The starting design was a 64-residue minibinder modelled against the UPF0235 protein ACP_2305 from Acidobacterium capsulatum.

Target: MIPAGLVRETPTGAVLAVRVTPRASRSSFQGVLEKEGQTMLRVALHAPPIDGRANEELLDFLARQLDLPGSSLEIIRGLQSREKLVRMTGMSVKELESLLLPLLRRFLTAQA

Starting design: MSRIFRRRFRDPEEAYRAYREWKRRYGGADPAALRSIFLRQLRRRGYSPEFIERLARKMRRGEQ

The predicted pose of the binder on its target:
Amino acid sequence: MIPAGLVRETPTGAVLAVRVTPRASRSSFQGVLEKEGQTMLRVALHAPPIDGRANEELLDFLARQLDLPGSSLEIIRGLQSREKLVRMTGMSVKELESLLLPLLRRFLTAQA
Amino acid sequence: MSRIFRRRFRDPEEAYRAYREWKRRYGGADPAALRSIFLRQLRRRGYSPEFIERLARKMRRGEQ
């Protein structure tokens, strides 16, 4: 089950909260961060945080992982921050959560 | 753009087989949500309403 607050509904599409760690060895999901009622998806990116490089890589990475056209994703808040909101245009919360579940499953359930 | 949505499907049966393969990676997800996502992408690619409706009927039957 996707944690409450990670994804939010808006009139133009579901919005995903992300926390970016730039200059990683490769792009990858790192888990979910919950702090003081804020839930964010941790994403490591290879790109440095300059001239929009990390932002471009974030959107490309998410589009590839979710199997969506890149044009349907947009950073709507946090262009200059490690904490960002990304909108998936036209997508409902249920739809976005359905795509995220297999990608995040190992971070969301207790291991035996 | 996703590899599967770059393909051009000749008929709804071919699209349905591709959809079944595509959705396997989303085990545990709501089937209605997966159907909605796939059909929206095909609509954006210009498939006719008739094609979409025929595909949707196949998808719903497979969910019973």

The binder's S2, W22 and R25 gathered around D67 in a target loop. Its third helix lay against a target helix, with I37 touching E95 and L99, and R40 forming a salt bridge with E95. All structures and effects here were computed, and none was confirmed by experiment.

## Candidate 1

R3K, I4F and F5L, in the first helix, left predicted binding about the same. The old side chains only grazed target D67, and the new ones made no lasting contact.

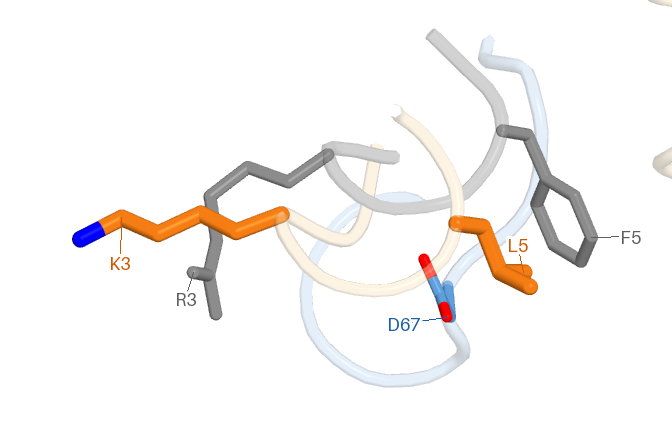
R3K and F5L near D67, with old side chains gray, new ones orange and target residues blue. The close-ups each come from a single predicted structure, whose polar contacts are dashed; the text goes by what most predictions agree on, which may be fewer bonds.

## Candidate 2

With the loop replacements R25Y and Y26N, the binder was predicted to bind more weakly. No reliable pose emerged. Losing R25's charge beside target D67, or Y26's ring against L99 and P102, may have contributed.

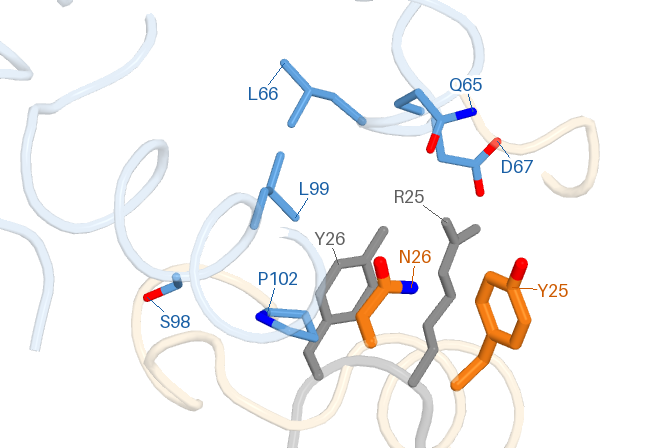
R25Y and Y26N overlaid on the earlier pose, near target D67, L99 and P102.

## Candidate 3

The predicted effect of Y26L and D30P was neutral. Leucine met target L66 and D67 instead of L99 and P102, while proline traded a salt bridge with K94 for packing on S98. These loop exchanges may have balanced out.

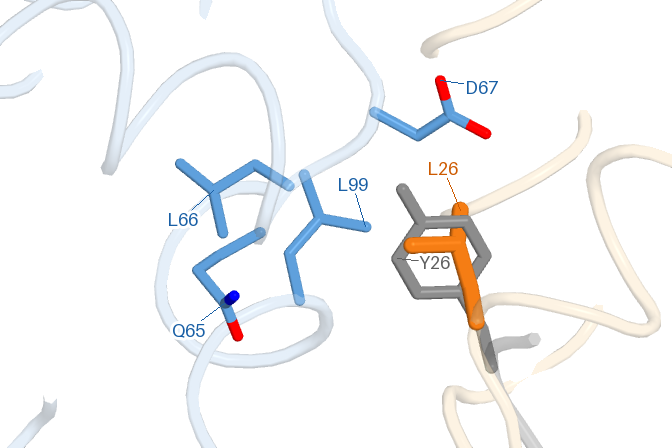
Y26L near target L66, D67 and L99, with the old binder overlaid on the new pose.

## Candidate 4

L34G and R40K, in the third helix, had a negative predicted effect, and the binder could not be placed confidently. Lysine kept the charge that had paired with target E95, but glycine may have loosened the helix.

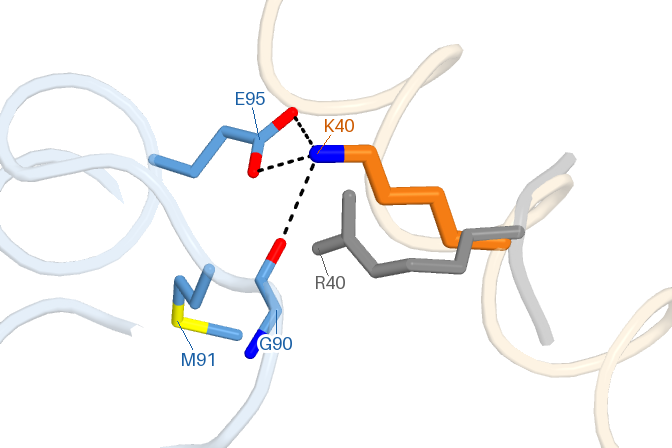
R40K near target G90, M91 and E95.

## Candidate 5

Carrying I4L and L34I, the binder was predicted to bind more tightly and became the working design. L4 made no stable target contact, but I34 rested on target S98, which leucine had only brushed. Binder Q41 gained a hydrogen bond to D67's backbone, while salt bridges to D67 and K94 disappeared. Neither replacement could be credited alone.

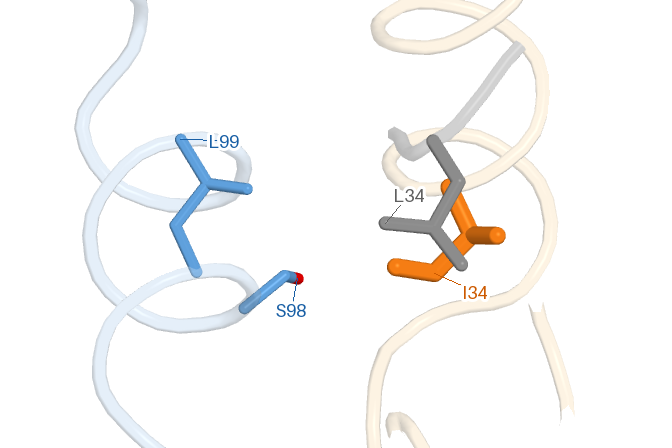
L34I near target S98 and L99.

## Candidate 6

I34L, Q41M and I52V together were predicted to bind far more weakly, with no dependable pose. Methionine lacks the amide that likely let Q41 bond to target D67's backbone, one possible cause. I52, in the fourth helix, had made no regular target contact.

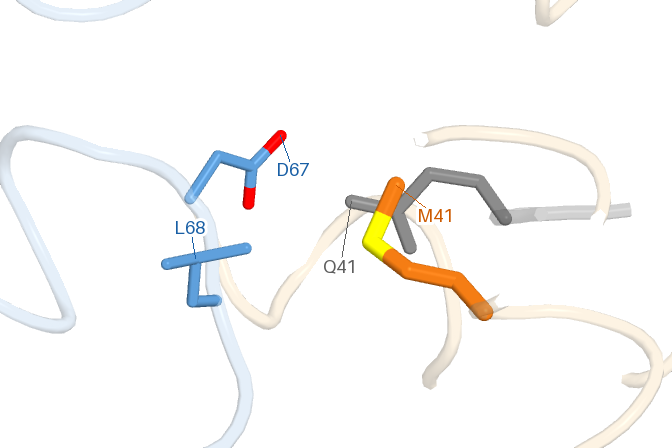
Q41M near target D67 and L68.

## Candidate 7

For A33Y and R40Y, both in the third helix, the predicted effect was negative. Y40 spread over target L68 and T89 through M91, but lacked arginine's salt bridge to E95. Y33 kept alanine's contact with K94 and also lost E95. The added packing apparently could not make up for leaving that glutamate.

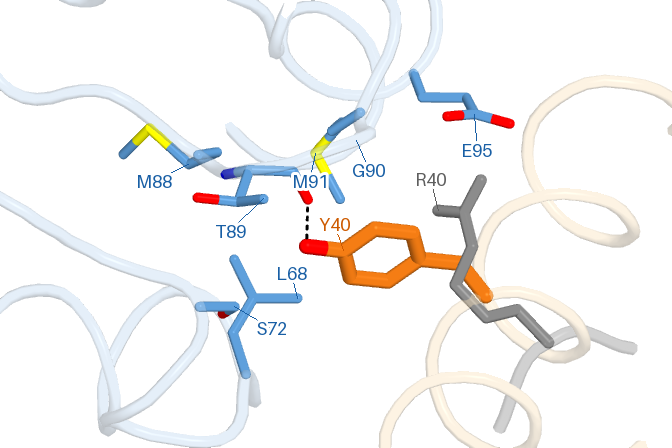
R40Y near target L68, T89, G90, M91 and E95.

## Candidate 8

A29V, A33S and R44L had a strongly negative predicted effect, leaving the pose uncertain. Loop residue A29 had touched target S98, A33 had met K94 and E95, and R44, on the third helix, had lain against P69. The damage could not be assigned to any one change.

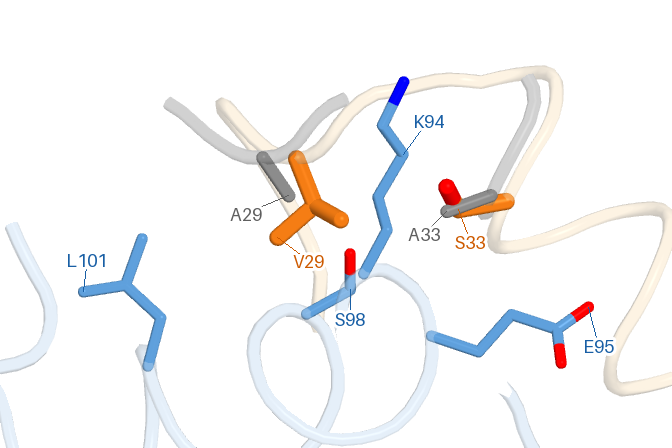
A29V and A33S near target K94, E95 and S98.

## Candidate 9

The candidate with F5H and A29Y was predicted to bind much more weakly and had no convincing pose. F5 had only skimmed target D67, whereas A29 sat against S98. As with valine, a larger side chain may have crowded that spot.

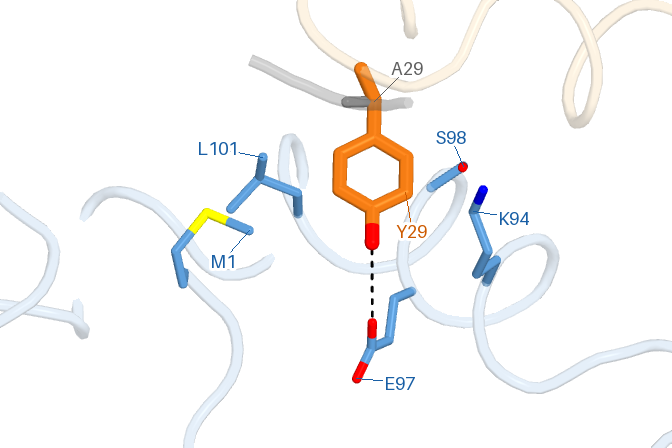
A29Y near target K94, E97, S98 and L101.

## Candidate 10

The predicted effect of I34A and R44M was heavily negative, and the binder's placement was unresolved. The old residues had packed against target S98 and P69, respectively. Alanine, like glycine earlier, may have left too little bulk at position 34.

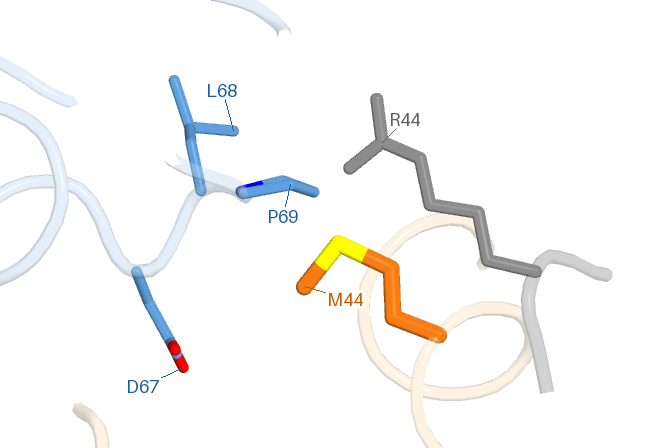
R44M near target D67, L68 and P69.

## Candidate 11

R40K and I52V had a positive predicted effect, and both entered the working design. Lysine kept arginine's salt bridge to target E95 and hydrogen bond to G90's backbone, while V52 stayed off the interface. The contacts did not explain the gain. It did suggest that glycine had been the liability in candidate 4.

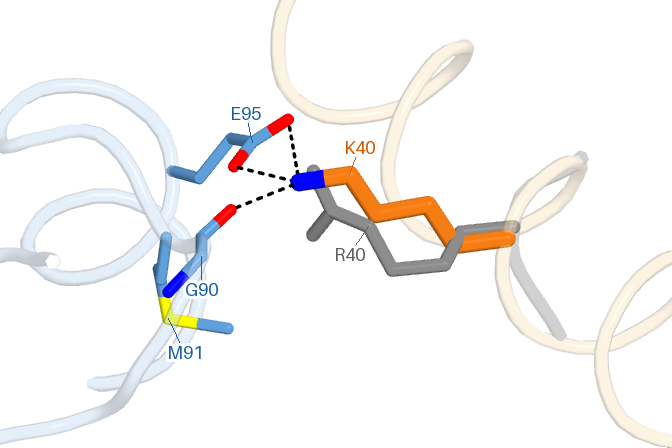
R40K beside target G90, M91 and E95.

## Candidate 12

With R25Y and R44Y, the binder was predicted to bind more weakly. Y25 settled on target P102, which arginine had only grazed, and Y44 kept P69 while adding a hydrogen bond to S71. These gains did not explain the decline, though both replacements removed a positive charge.

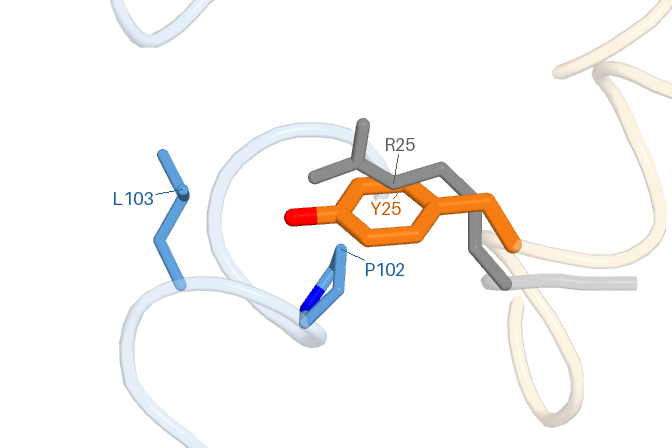
R25Y near target P102 and L103.

## Candidate 13

F5W and R44M gave a negative predicted effect. The pose shifted, and tryptophan, whose ring NH can donate a hydrogen bond, bonded to target D67's backbone and covered D67 through P69. M44 moved from P69 to T89, and the binder's loop lost contacts with S98 and R105, perhaps offsetting the gain.

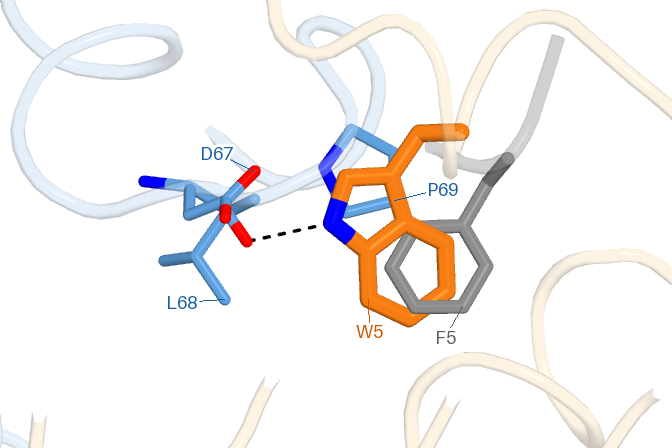
F5W near target D67, L68 and P69, with the old binder overlaid on the new pose.

## Candidate 14

Combining F5W, G28V and K40E, this candidate was predicted to bind far more weakly and lacked a trustworthy pose. Glutamate put a negative charge where lysine had paired with target E95, making repulsion plausible. Valine may also have strained the loop, where G28 had brushed target L101.

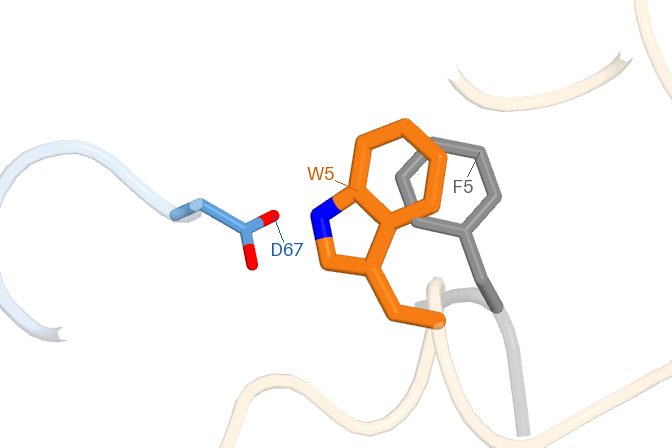
F5W overlaid on the earlier pose, near target D67.

## Candidate 15

For F5W and Y26P, the predicted effect was negative. In a shifted pose, W5 again bonded to target D67's backbone and met L68 and P69. Proline, however, only skimmed P102, giving up tyrosine's packing on S98, L99 and P102. Binder I34 also left S98, so the looser hold on this target helix may have outweighed the gain.

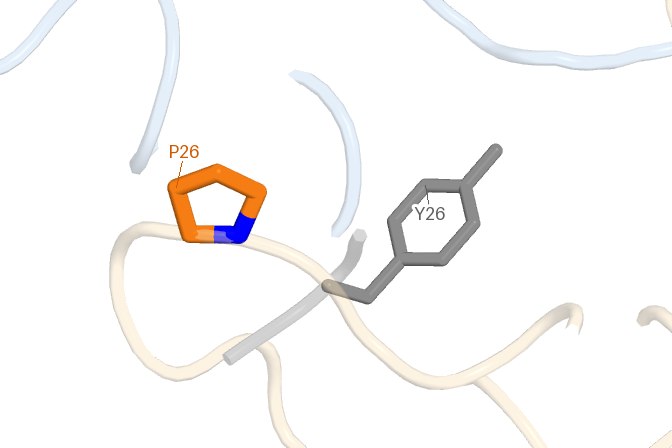
Y26P, with the old binder overlaid on the new pose and no target residue close enough to draw.

## Candidate 16

A33K and I37N had a sharply negative predicted effect, and no firm pose was found. Asparagine put a polar group where I37 had packed on target E95 and L99, and lysine brought bulk and positive charge near K94. Either could have disrupted the third helix's fit.

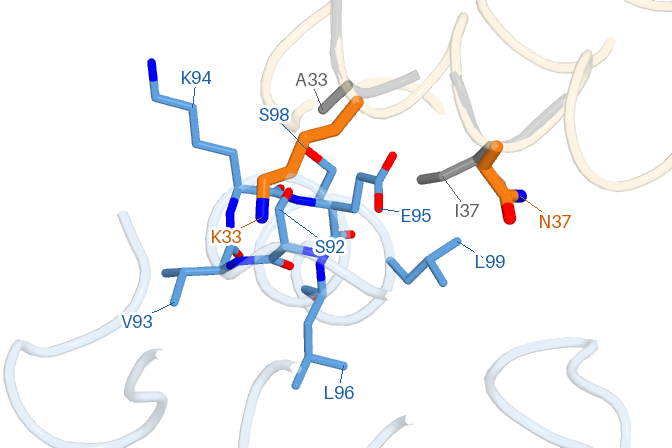
A33K and I37N overlaid on the earlier pose, near target K94, E95 and L99.

## Candidate 17

With F5W, Y26P and I34L, the binder was predicted to bind more tightly, and all three passed into the working design. The pose shifted. W5 hydrogen-bonded to target D67's backbone and side chain and packed along D67 through P69, while binder W22 and R25 bonded to the backbone at D67 and L66. P26 only skimmed P102.

Only I34L separated this from candidate 15, so leucine made the difference in this setting. It merely grazed target L99, suggesting an indirect effect, perhaps on how the helix sat.

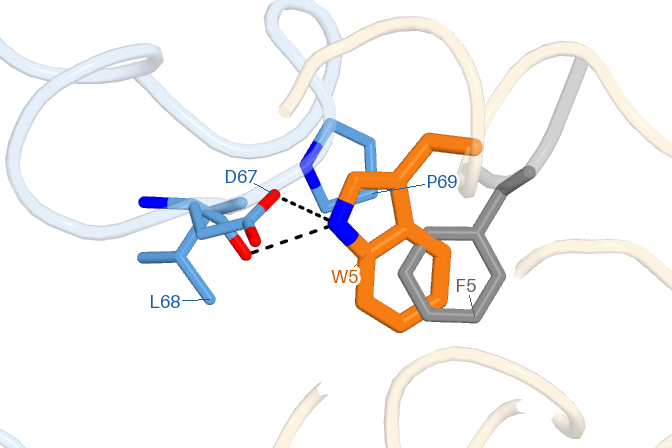
F5W against target D67, L68 and P69, with the old binder overlaid on the new pose.

## Candidate 18

Reverting with W5F and K40R had a strongly negative predicted effect and left no reliable pose. Phenylalanine could not supply tryptophan's hydrogen bonds to target D67. Arginine had paired with E95 in earlier designs, so W5 seemed the likelier loss, though neither change was isolated.

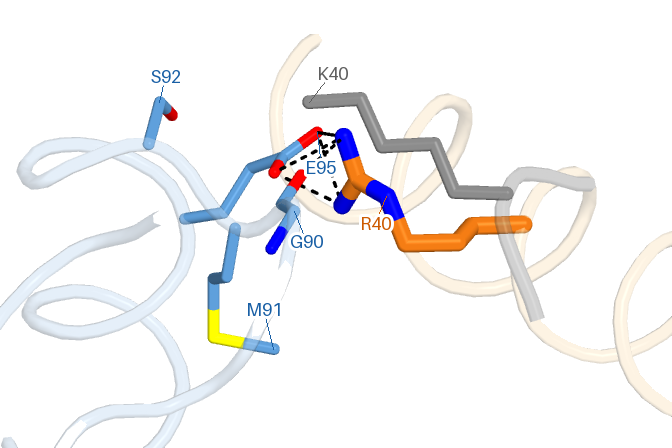
K40R near target G90, M91, S92 and E95.

## What the target wants

The best design was candidate 17, predicted to bind far more tightly than the start, with a confidently modelled interface. It carried I4L, F5W, Y26P, R40K and I52V, with position 34 back at leucine.

Final design: MSRLWRRRFRDPEEAYRAYREWKRRPGGADPAALRSIFLKQLRRRGYSPEFVERLARKMRRGEQ

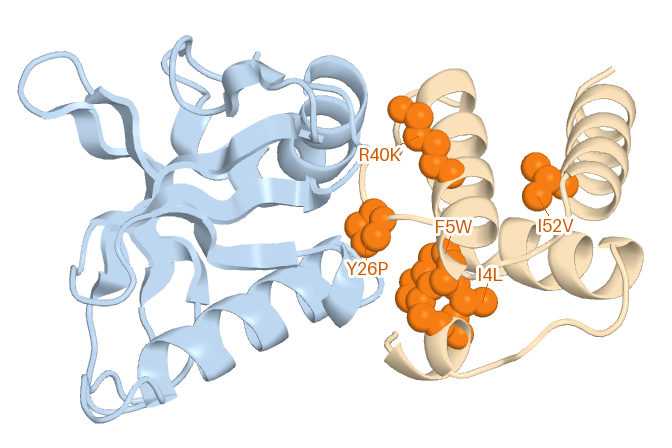
The final complex, with the target pale blue, the binder pale orange and side chains that differ from the start as orange spheres.

The predictions favored a hold on two target patches. At the L66 to P69 loop, binder W5 and W22 supplied broad rings that could also donate hydrogen bonds, supported by R25 and Q41. W5 accompanied an improvement only alongside P26 and L34.

Around target E95, they favored a positive charge at binder position 40, with lysine in the best design, a small A33, a hydrogen-bonding S36, and a hydrophobic I37 against M91 and L99. Position 34 suited leucine or isoleucine, depending on its context, and R44 reached target S71, S72 and T89.

Since replacements came in groups, the warnings are tentative. The predictions disfavored designs that removed or reversed the charge at 40, enlarged 29 or 33, shrank 34, made 37 polar, or replaced R25 or R44 with uncharged residues. Extra contacts alone did not ensure tighter predicted binding.